# A minibinder at the loops of phospholipase D

A glutamate stands at the head of a glycine-rich loop on phospholipase D from Pseudomonadota, with an aspartate nearby and a hydrophobic patch alongside. This mixed surface is the site for a 70-residue helical minibinder.

Target sequence: MKSIIIALLCIGLTTPVYAQSHIDVGFSPEGSATELVLNVIRSAKSQIRMMAFFFSADNVVDALIKARQRGVDVAIVLDEEGNQGKGNQMAIARVRDAGIQVRMDDVYAMQHDKVIITDGRNVETGSFNFTKGAQRKNSENALVIWDDLALAQAYLAHWQNRWDHARQAWRFSLPPGQ

Starting binder: HDDDDDERFRAEIAREAEEEIMQGYRANGFRGAKEAAKAFRAEIRSNPRWNEDQREEALEGINDALERLF

Here is the predicted structure of the unmutated complex.
Amino acid sequence: MKSIIIALLCIGLTTPVYAQSHIDVGFSPEGSATELVLNVIRSAKSQIRMMAFFFSADNVVDALIKARQRGVDVAIVLDEEGNQGKGNQMAIARVRDAGIQVRMDDVYAMQHDKVIITDGRNVETGSFNFTKGAQRKNSENALVIWDDLALAQAYLAHWQNRWDHARQAWRFSLPPGQ
Amino acid sequence: HDDDDDERFRAEIAREAEEEIMQGYRANGFRGAKEAAKAFRAEIRSNPRWNEDQREEALEGINDALERLF
């Protein structure tokens, strides 16, 4: 009898409220996709794993740098061909200078994922390239699936596979040669 | 040197790059598009008919095309 009461009391007092997964959606050019992408980055406490085709948007770069400054472990896989522009190279230089790891993927026809995984539990996905165009000009969709550990682990395995076969980003910030 | 001429040149290159990249895409999907973009950059970088400023603008035109298409 006392052990049943203790077990019921422990269940009643120490039973965690398990996080329930939920989904938020955002759209461009209305602004809700941009807000959702920024919010998933800003909410990260321990880890960000990112995959991108195009990577140039200053507000996304700023949010990633601020996460790294909070002590969040940030790593990014980018498509090599899609990131040859001046804006892309500046974005890469800025995040690398902040201590963010960046690798370039040229193994596939395109690294066409647009994915952010935070804290091993949240997944952002959709059509939204991390560019001004995706924020302001294009019709885009973005989803965040919050608190789905199984989904986040599937995406992390995918991210890890691409990371392991990607190579270190070349630094543009080296002094000009001849 | 006129900034409007630079913008027109870059826009002309972007249109040419879109056509070449889409031709590659129709032939071989994203791989064909990627190969066409790489080939166009290599041509820009190696072609002696352009000076350094023209090369820089032309390469940005290719980047504009990729961003518009994908």

The glutamate is target E81, the aspartate is D106, and the patch comprises F53, F54 and M110. The binder's second helix faces the two acids, while its third helix runs past target G85, K86 and F54. Each round edits the working design, the best one so far, and is compared with it. Nothing here is measured: the structures are predicted, and each change in binding reflects how the prediction rates that variant's interface.

## Round 1: E19D

E19D leaves computed binding about the same. Binder position 19 lies in the first helix, where neither glutamate nor the shorter aspartate keeps any contact with the target. The working design retains E19.

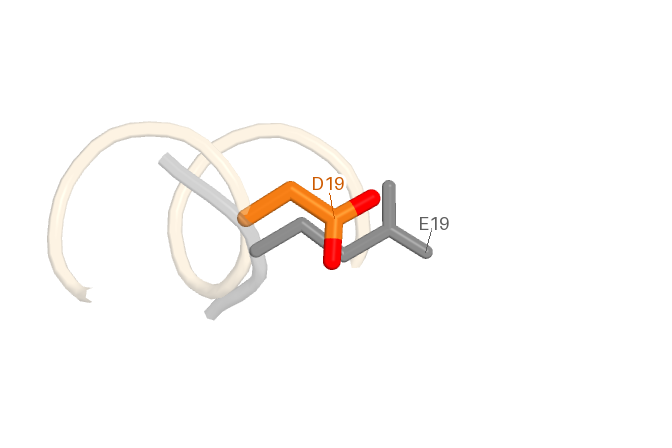
E19D is shown with the old side chain in gray and the new in orange; target residues, blue in the close-ups, are too distant to appear here. Each close-up shows one of several predicted models, with close polar atoms joined by dashes; a bond that most other predictions lack is treated as absent in the text.

## Round 2: R31W/K38R/E60D

R31W/K38R/E60D is predicted to strengthen binding. In the second helix, R31 only grazes target A109, whereas tryptophan lays its broad ring against Y108 and A109. Binder K38 forms a salt bridge with target D106; arginine, longer and with a wider charged head, keeps that bridge and also pairs with and rests against E81. In the third helix, D60 preserves the hydrogen bond that E60 makes to the backbone of target K86, with less packing.

Elsewhere, binder N63 gains a hydrogen bond to target N88, binder A37 eases away from E81, and binder F70 loses a backbone hydrogen bond to N129. The added packing and charge pairing plausibly outweigh these losses, but no single edit can be credited. All three are carried forward.

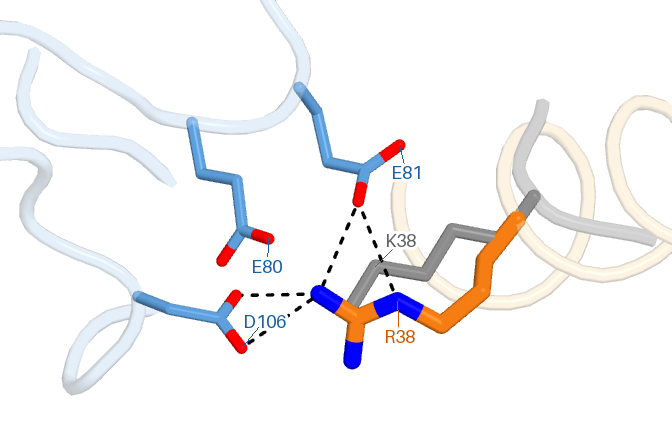
K38R is shown beside target E80, E81 and D106.

## Round 3: E67D

With E67D, the modelled interface deteriorates. E67, in the binder's third helix, lies against target F54, and the aspartate variant cannot be placed on the target with confidence. Since the charge is unchanged, the likely cost is the missing methylene group, which may help the side chain reach the ring. E67 stays.

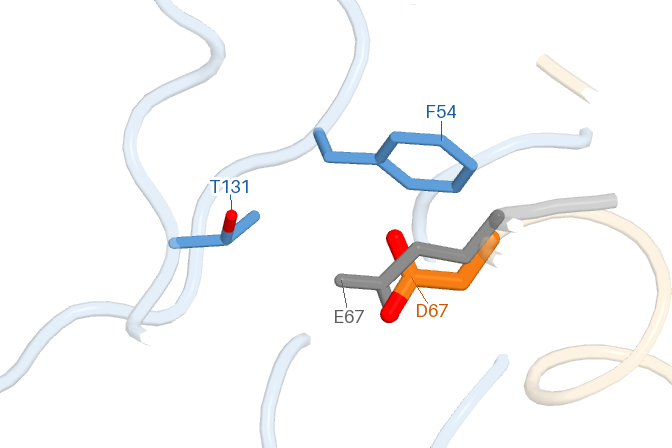
E67D is shown with target F54 and T131.

## Round 4: R38A/N63D/F70H

R38A/N63D/F70H scores far below the working design and is set aside. The predicted complex is too uncertain to read, so only the old contacts offer clues. Alanine cannot reproduce the salt bridges from R38 to target E81 and D106. Aspartate puts a charge where neutral N63 meets target G85 and N88, and histidine is more polar than the terminal F70, which rests on target F53 and M110. Any of these could contribute.

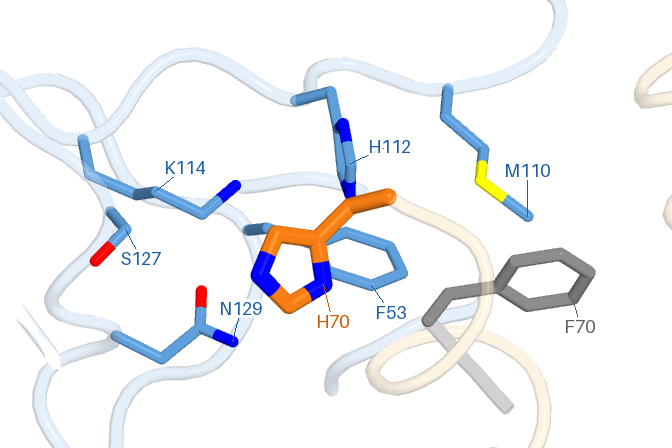
F70H, with the variant laid onto the earlier design's pose, is shown near target F53, M110, H112 and N129.

## Round 5: K34E

K34E sends computed binding sharply down. From the second helix, K34 forms a salt bridge with target D106, donates hydrogen bonds to the backbone of D106 and Y108, and touches A109. The variant has no reliable placement. Glutamate cannot donate those bonds and would probably be repelled by the target's acids. The lysine is kept.

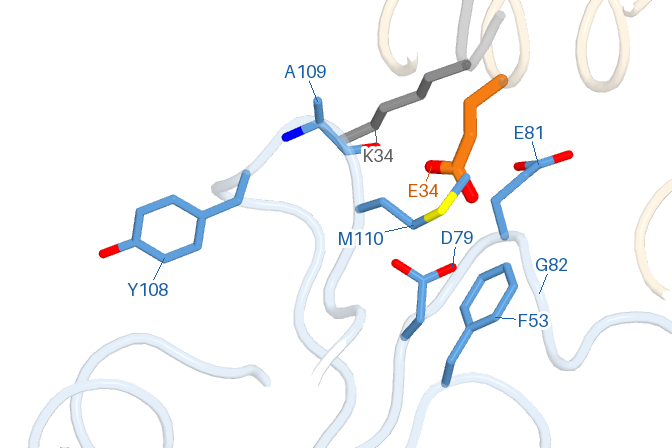
K34E is shown among target residues including D79, E81, Y108 and A109.

## Round 6: F30N

The modelled interface improves with F30N, and the edit joins the working design. This second-helix position sits against target M110 both before and after, so the contacts do not explain the gain. They do suggest that a large aromatic ring is unnecessary here, even beside a hydrophobic partner.

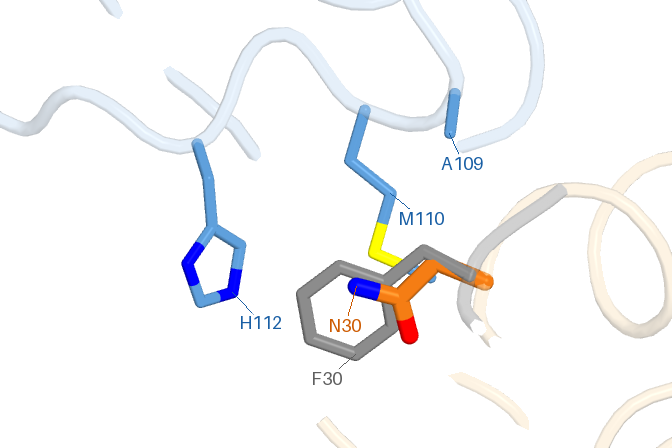
F30N is shown next to target A109, M110 and H112.

## Round 7: N30S/R38D/L59R

N30S/R38D/L59R is predicted to weaken binding greatly, and the binder's position becomes uncertain. Serine shortens the side chain that meets target M110, and arginine adds a long, charged group in the third helix, where L59 only skims target Q84 and G85. R38D is the chief suspect on chemical grounds, since it presents an acid to E81 and D106, although this round cannot separate the edits. None is kept.

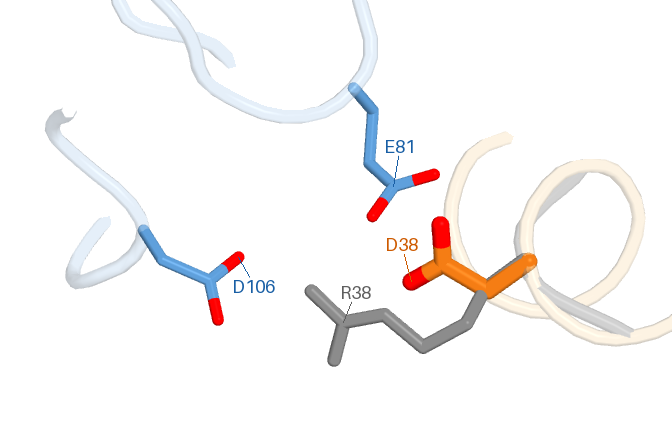
R38D, with the variant overlaid on the earlier design's pose, is shown with target E81 and D106.

## Round 8: A37V

A37V scores level with the working design. Alanine in the second helix only brushes target E81, and valine does no more despite its extra methyl groups. A37 remains.

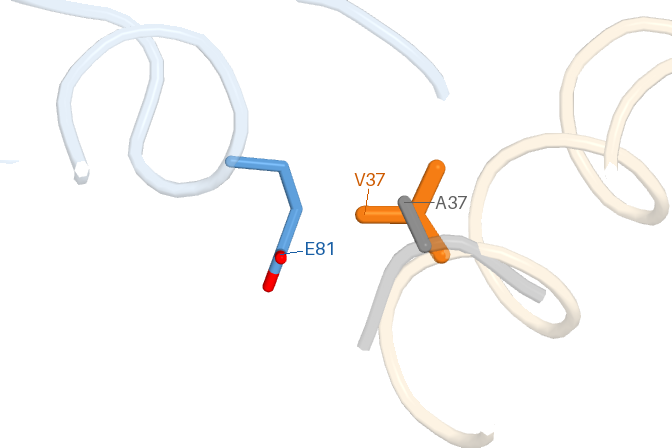
A37V is shown beside target E81.

## Round 9: K34Q/L59I/D60F

Computed binding goes down steeply with K34Q/L59I/D60F, and no dependable arrangement emerges. Glutamine can donate hydrogen bonds but lacks the charge that pairs K34 with target D106. Phenylalanine has no side-chain group to replace the hydrogen bond from D60 to the backbone of target K86. L59I reshapes a residue at the fringe of the interface. The lost polar contacts are a plausible cause, though their shares are unknown, and all three edits are dropped.

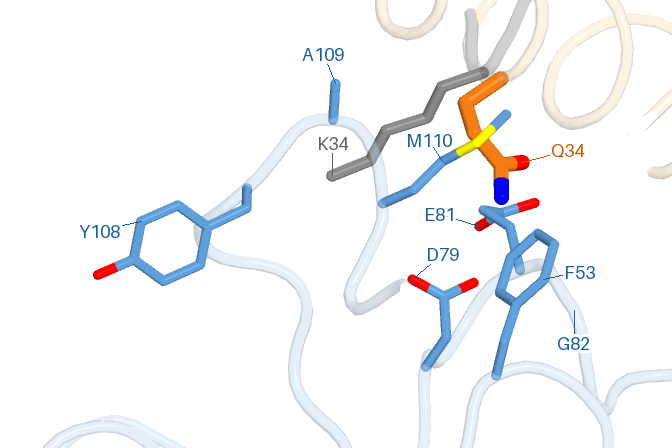
K34Q, with the variant laid onto the earlier design's pose, is shown near target E81, Y108, A109 and M110.

## Round 10: K34G/A37P/L66R

Under K34G/A37P/L66R the modelled interface deteriorates severely, and the working design is unchanged. The new contacts cannot be trusted, but each edit carries a liability. Glycine removes the lysine that engages target E81, D106, Y108 and A109. Both glycine and proline tend to destabilize helices, and here they fall about a turn apart. In the third helix, arginine brings a charge to the spot where L66 meets target F54. Damage to the fold and to the interface may both be involved.

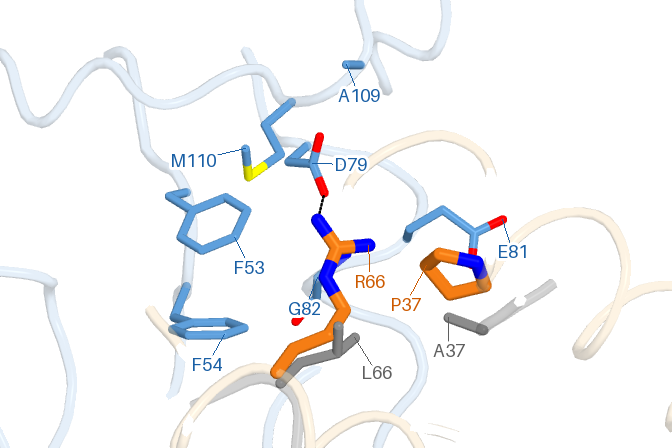
L66R and A37P are shown with target residues including F53, F54, E81 and M110.

## Round 11: E56S

E56S makes no appreciable difference to predicted binding. E56, in the third helix, forms a salt bridge with target K86, which serine scarcely reaches. That bridge seems to contribute little, as is common for ion pairs that compete with water. The edit is not adopted.

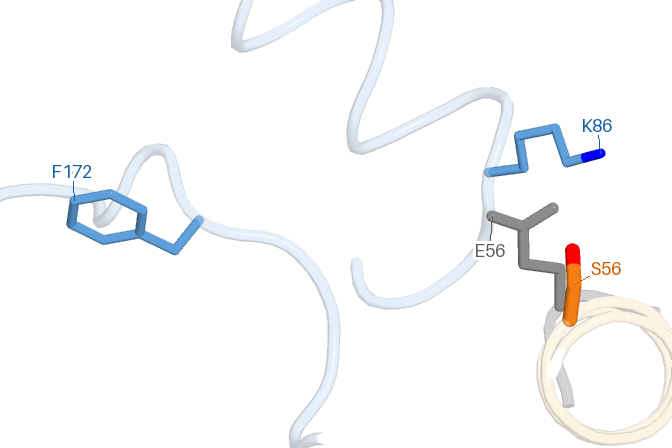
E56S is shown with target K86 and F172.

## Round 12: E67Q

Computed binding holds steady with E67Q, so E67 is retained. Glutamine lies against target F54 just as glutamate does. Read alongside E67D, this suggests that length matters more than charge at binder position 67.

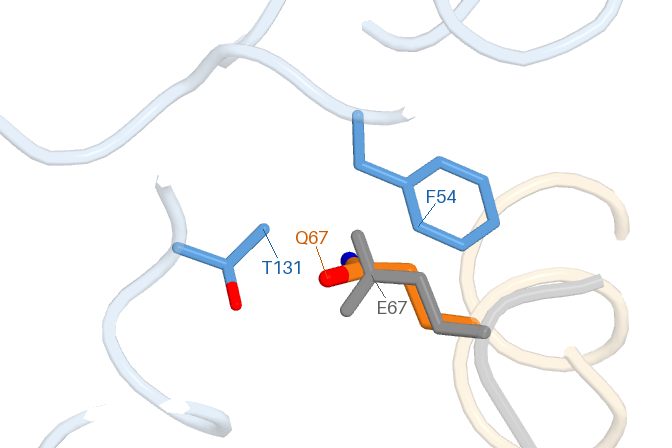
E67Q is shown beside target F54 and T131.

## Round 13: L66F

L66F scores about the same as the working design. Leucine contacts target F54, while the larger phenylalanine spreads across F53, F54, E81, G82 and M110. Meanwhile, binder D60 loses its packing against target K86. A broader footprint brings no net predicted gain here, and L66 stays.

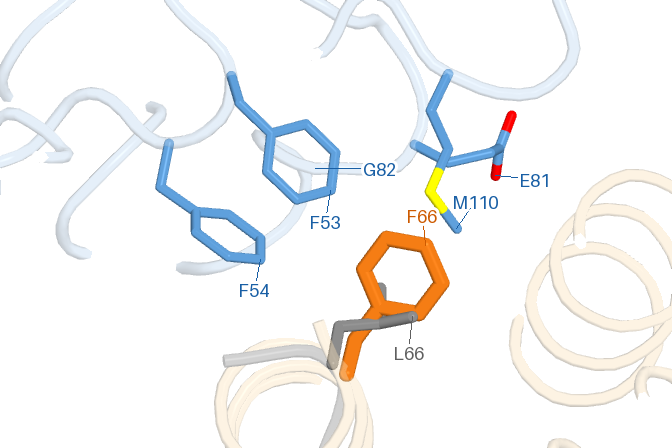
L66F is shown among target F53, F54, E81, G82 and M110.

## Round 14: R38D

R38D alone is predicted to weaken binding drastically. Arginine bridges target E81 and D106, whereas the aspartate variant finds no convincing fit, probably because attraction gives way to repulsion. This edit would suffice to explain round 7, though that does not clear its companions there. R38 is kept.

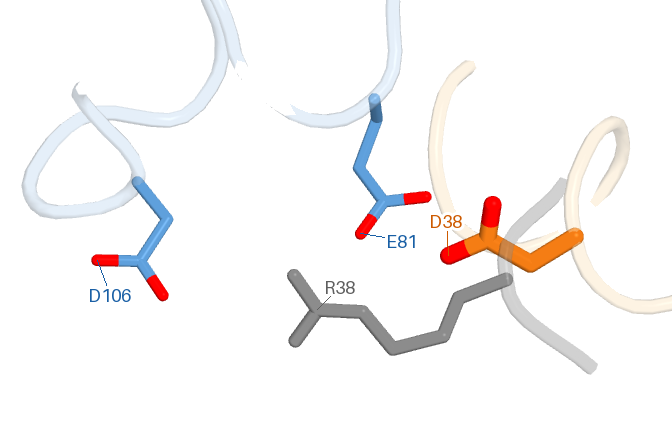
R38D is shown next to target E81 and D106.

## Round 15: D60W

With D60W, computed binding goes down. Tryptophan leans on target G85 and K86 but gives up the hydrogen bond to the K86 backbone. The second helix is affected too: binder K34 and R38 stop packing against target E81, and binder R45 loses a hydrogen bond to Q84. The bulky ring may shift the binder along the loop. D60 remains.

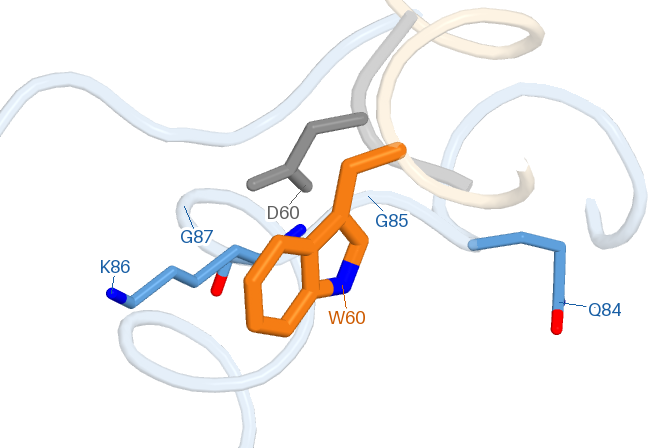
D60W is shown with target Q84, G85, K86 and G87.

## Round 16: N63Q

N63Q scores far above the working design and is adopted. In the third helix, N63 rests on target G85 and hydrogen-bonds to N88. Glutamine keeps the G85 contact but bonds instead to the backbone of G82 and Q84, while binder D60 loses its packing on K86. The extra methylene appears to bring the neutral amide within reach of the loop's main chain, which glycines leave accessible.

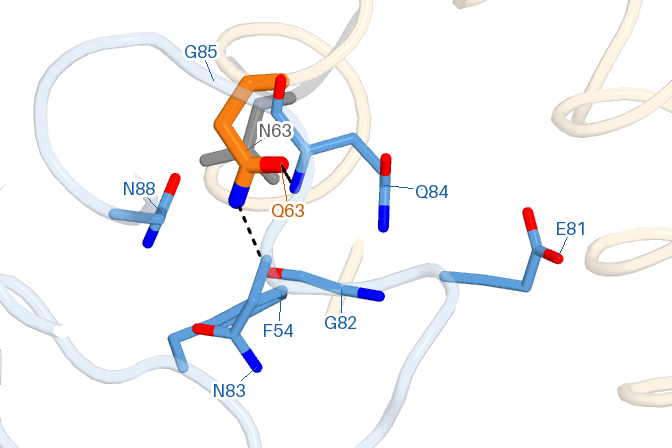
N63Q is shown with target residues including G82, Q84, G85 and N88.

## The design with F30N/R31W/K38R/E60D/N63Q

The best design overall combines the edits of rounds 2, 6 and 16. It scores far above the starting binder, and its interface is predicted with confidence.

Final binder: HDDDDDERFRAEIAREAEEEIMQGYRANGNWGAKEAARAFRAEIRSNPRWNEDQREEALDGIQDALERLF

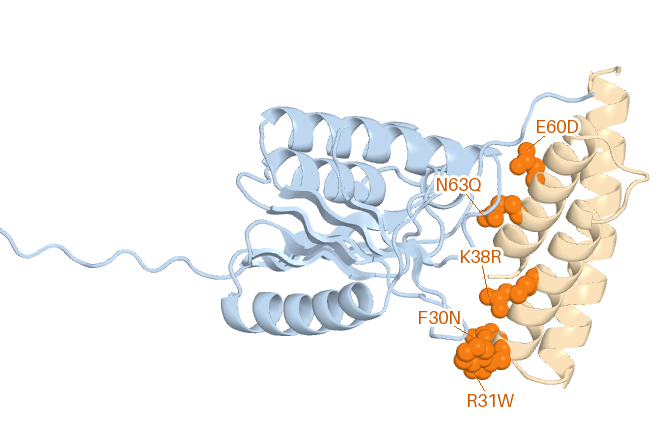
The final complex is shown with the target in pale blue, the binder in pale orange and the side chains that differ from the start as orange spheres.

## What this target wants from a binder

The predictions favor positive side chains on the second helix, facing target E81 and D106. Binder K34 pairs with D106 and bonds to the nearby backbone, R38 spans both acids, and R41, never edited, pairs with E81. Along the target's glycine-rich loop they favor hydrogen-bonding groups of suitable reach, above all glutamine at binder position 63, accompanied by D60 at the K86 backbone and R45 at Q84.

Packing completes the modelled interface. Binder position 66 accepts leucine or phenylalanine against target F54, and position 67 accepts glutamate or glutamine. Binder F70 covers target F53 and M110, and W31 covers Y108 and A109, although neither position is tested alone. At binder position 30, asparagine is preferred to phenylalanine.

The predictions argue most strongly against acids at binder positions 34 and 38, and also against shortening residue 67 or placing tryptophan at 60. Glycine and proline in the second helix are suspect, though seen only in combination. Added bulk at 37 or 66 earns no computed benefit, whereas the largest predicted gain comes from an amide that reaches the backbone of the target's loop.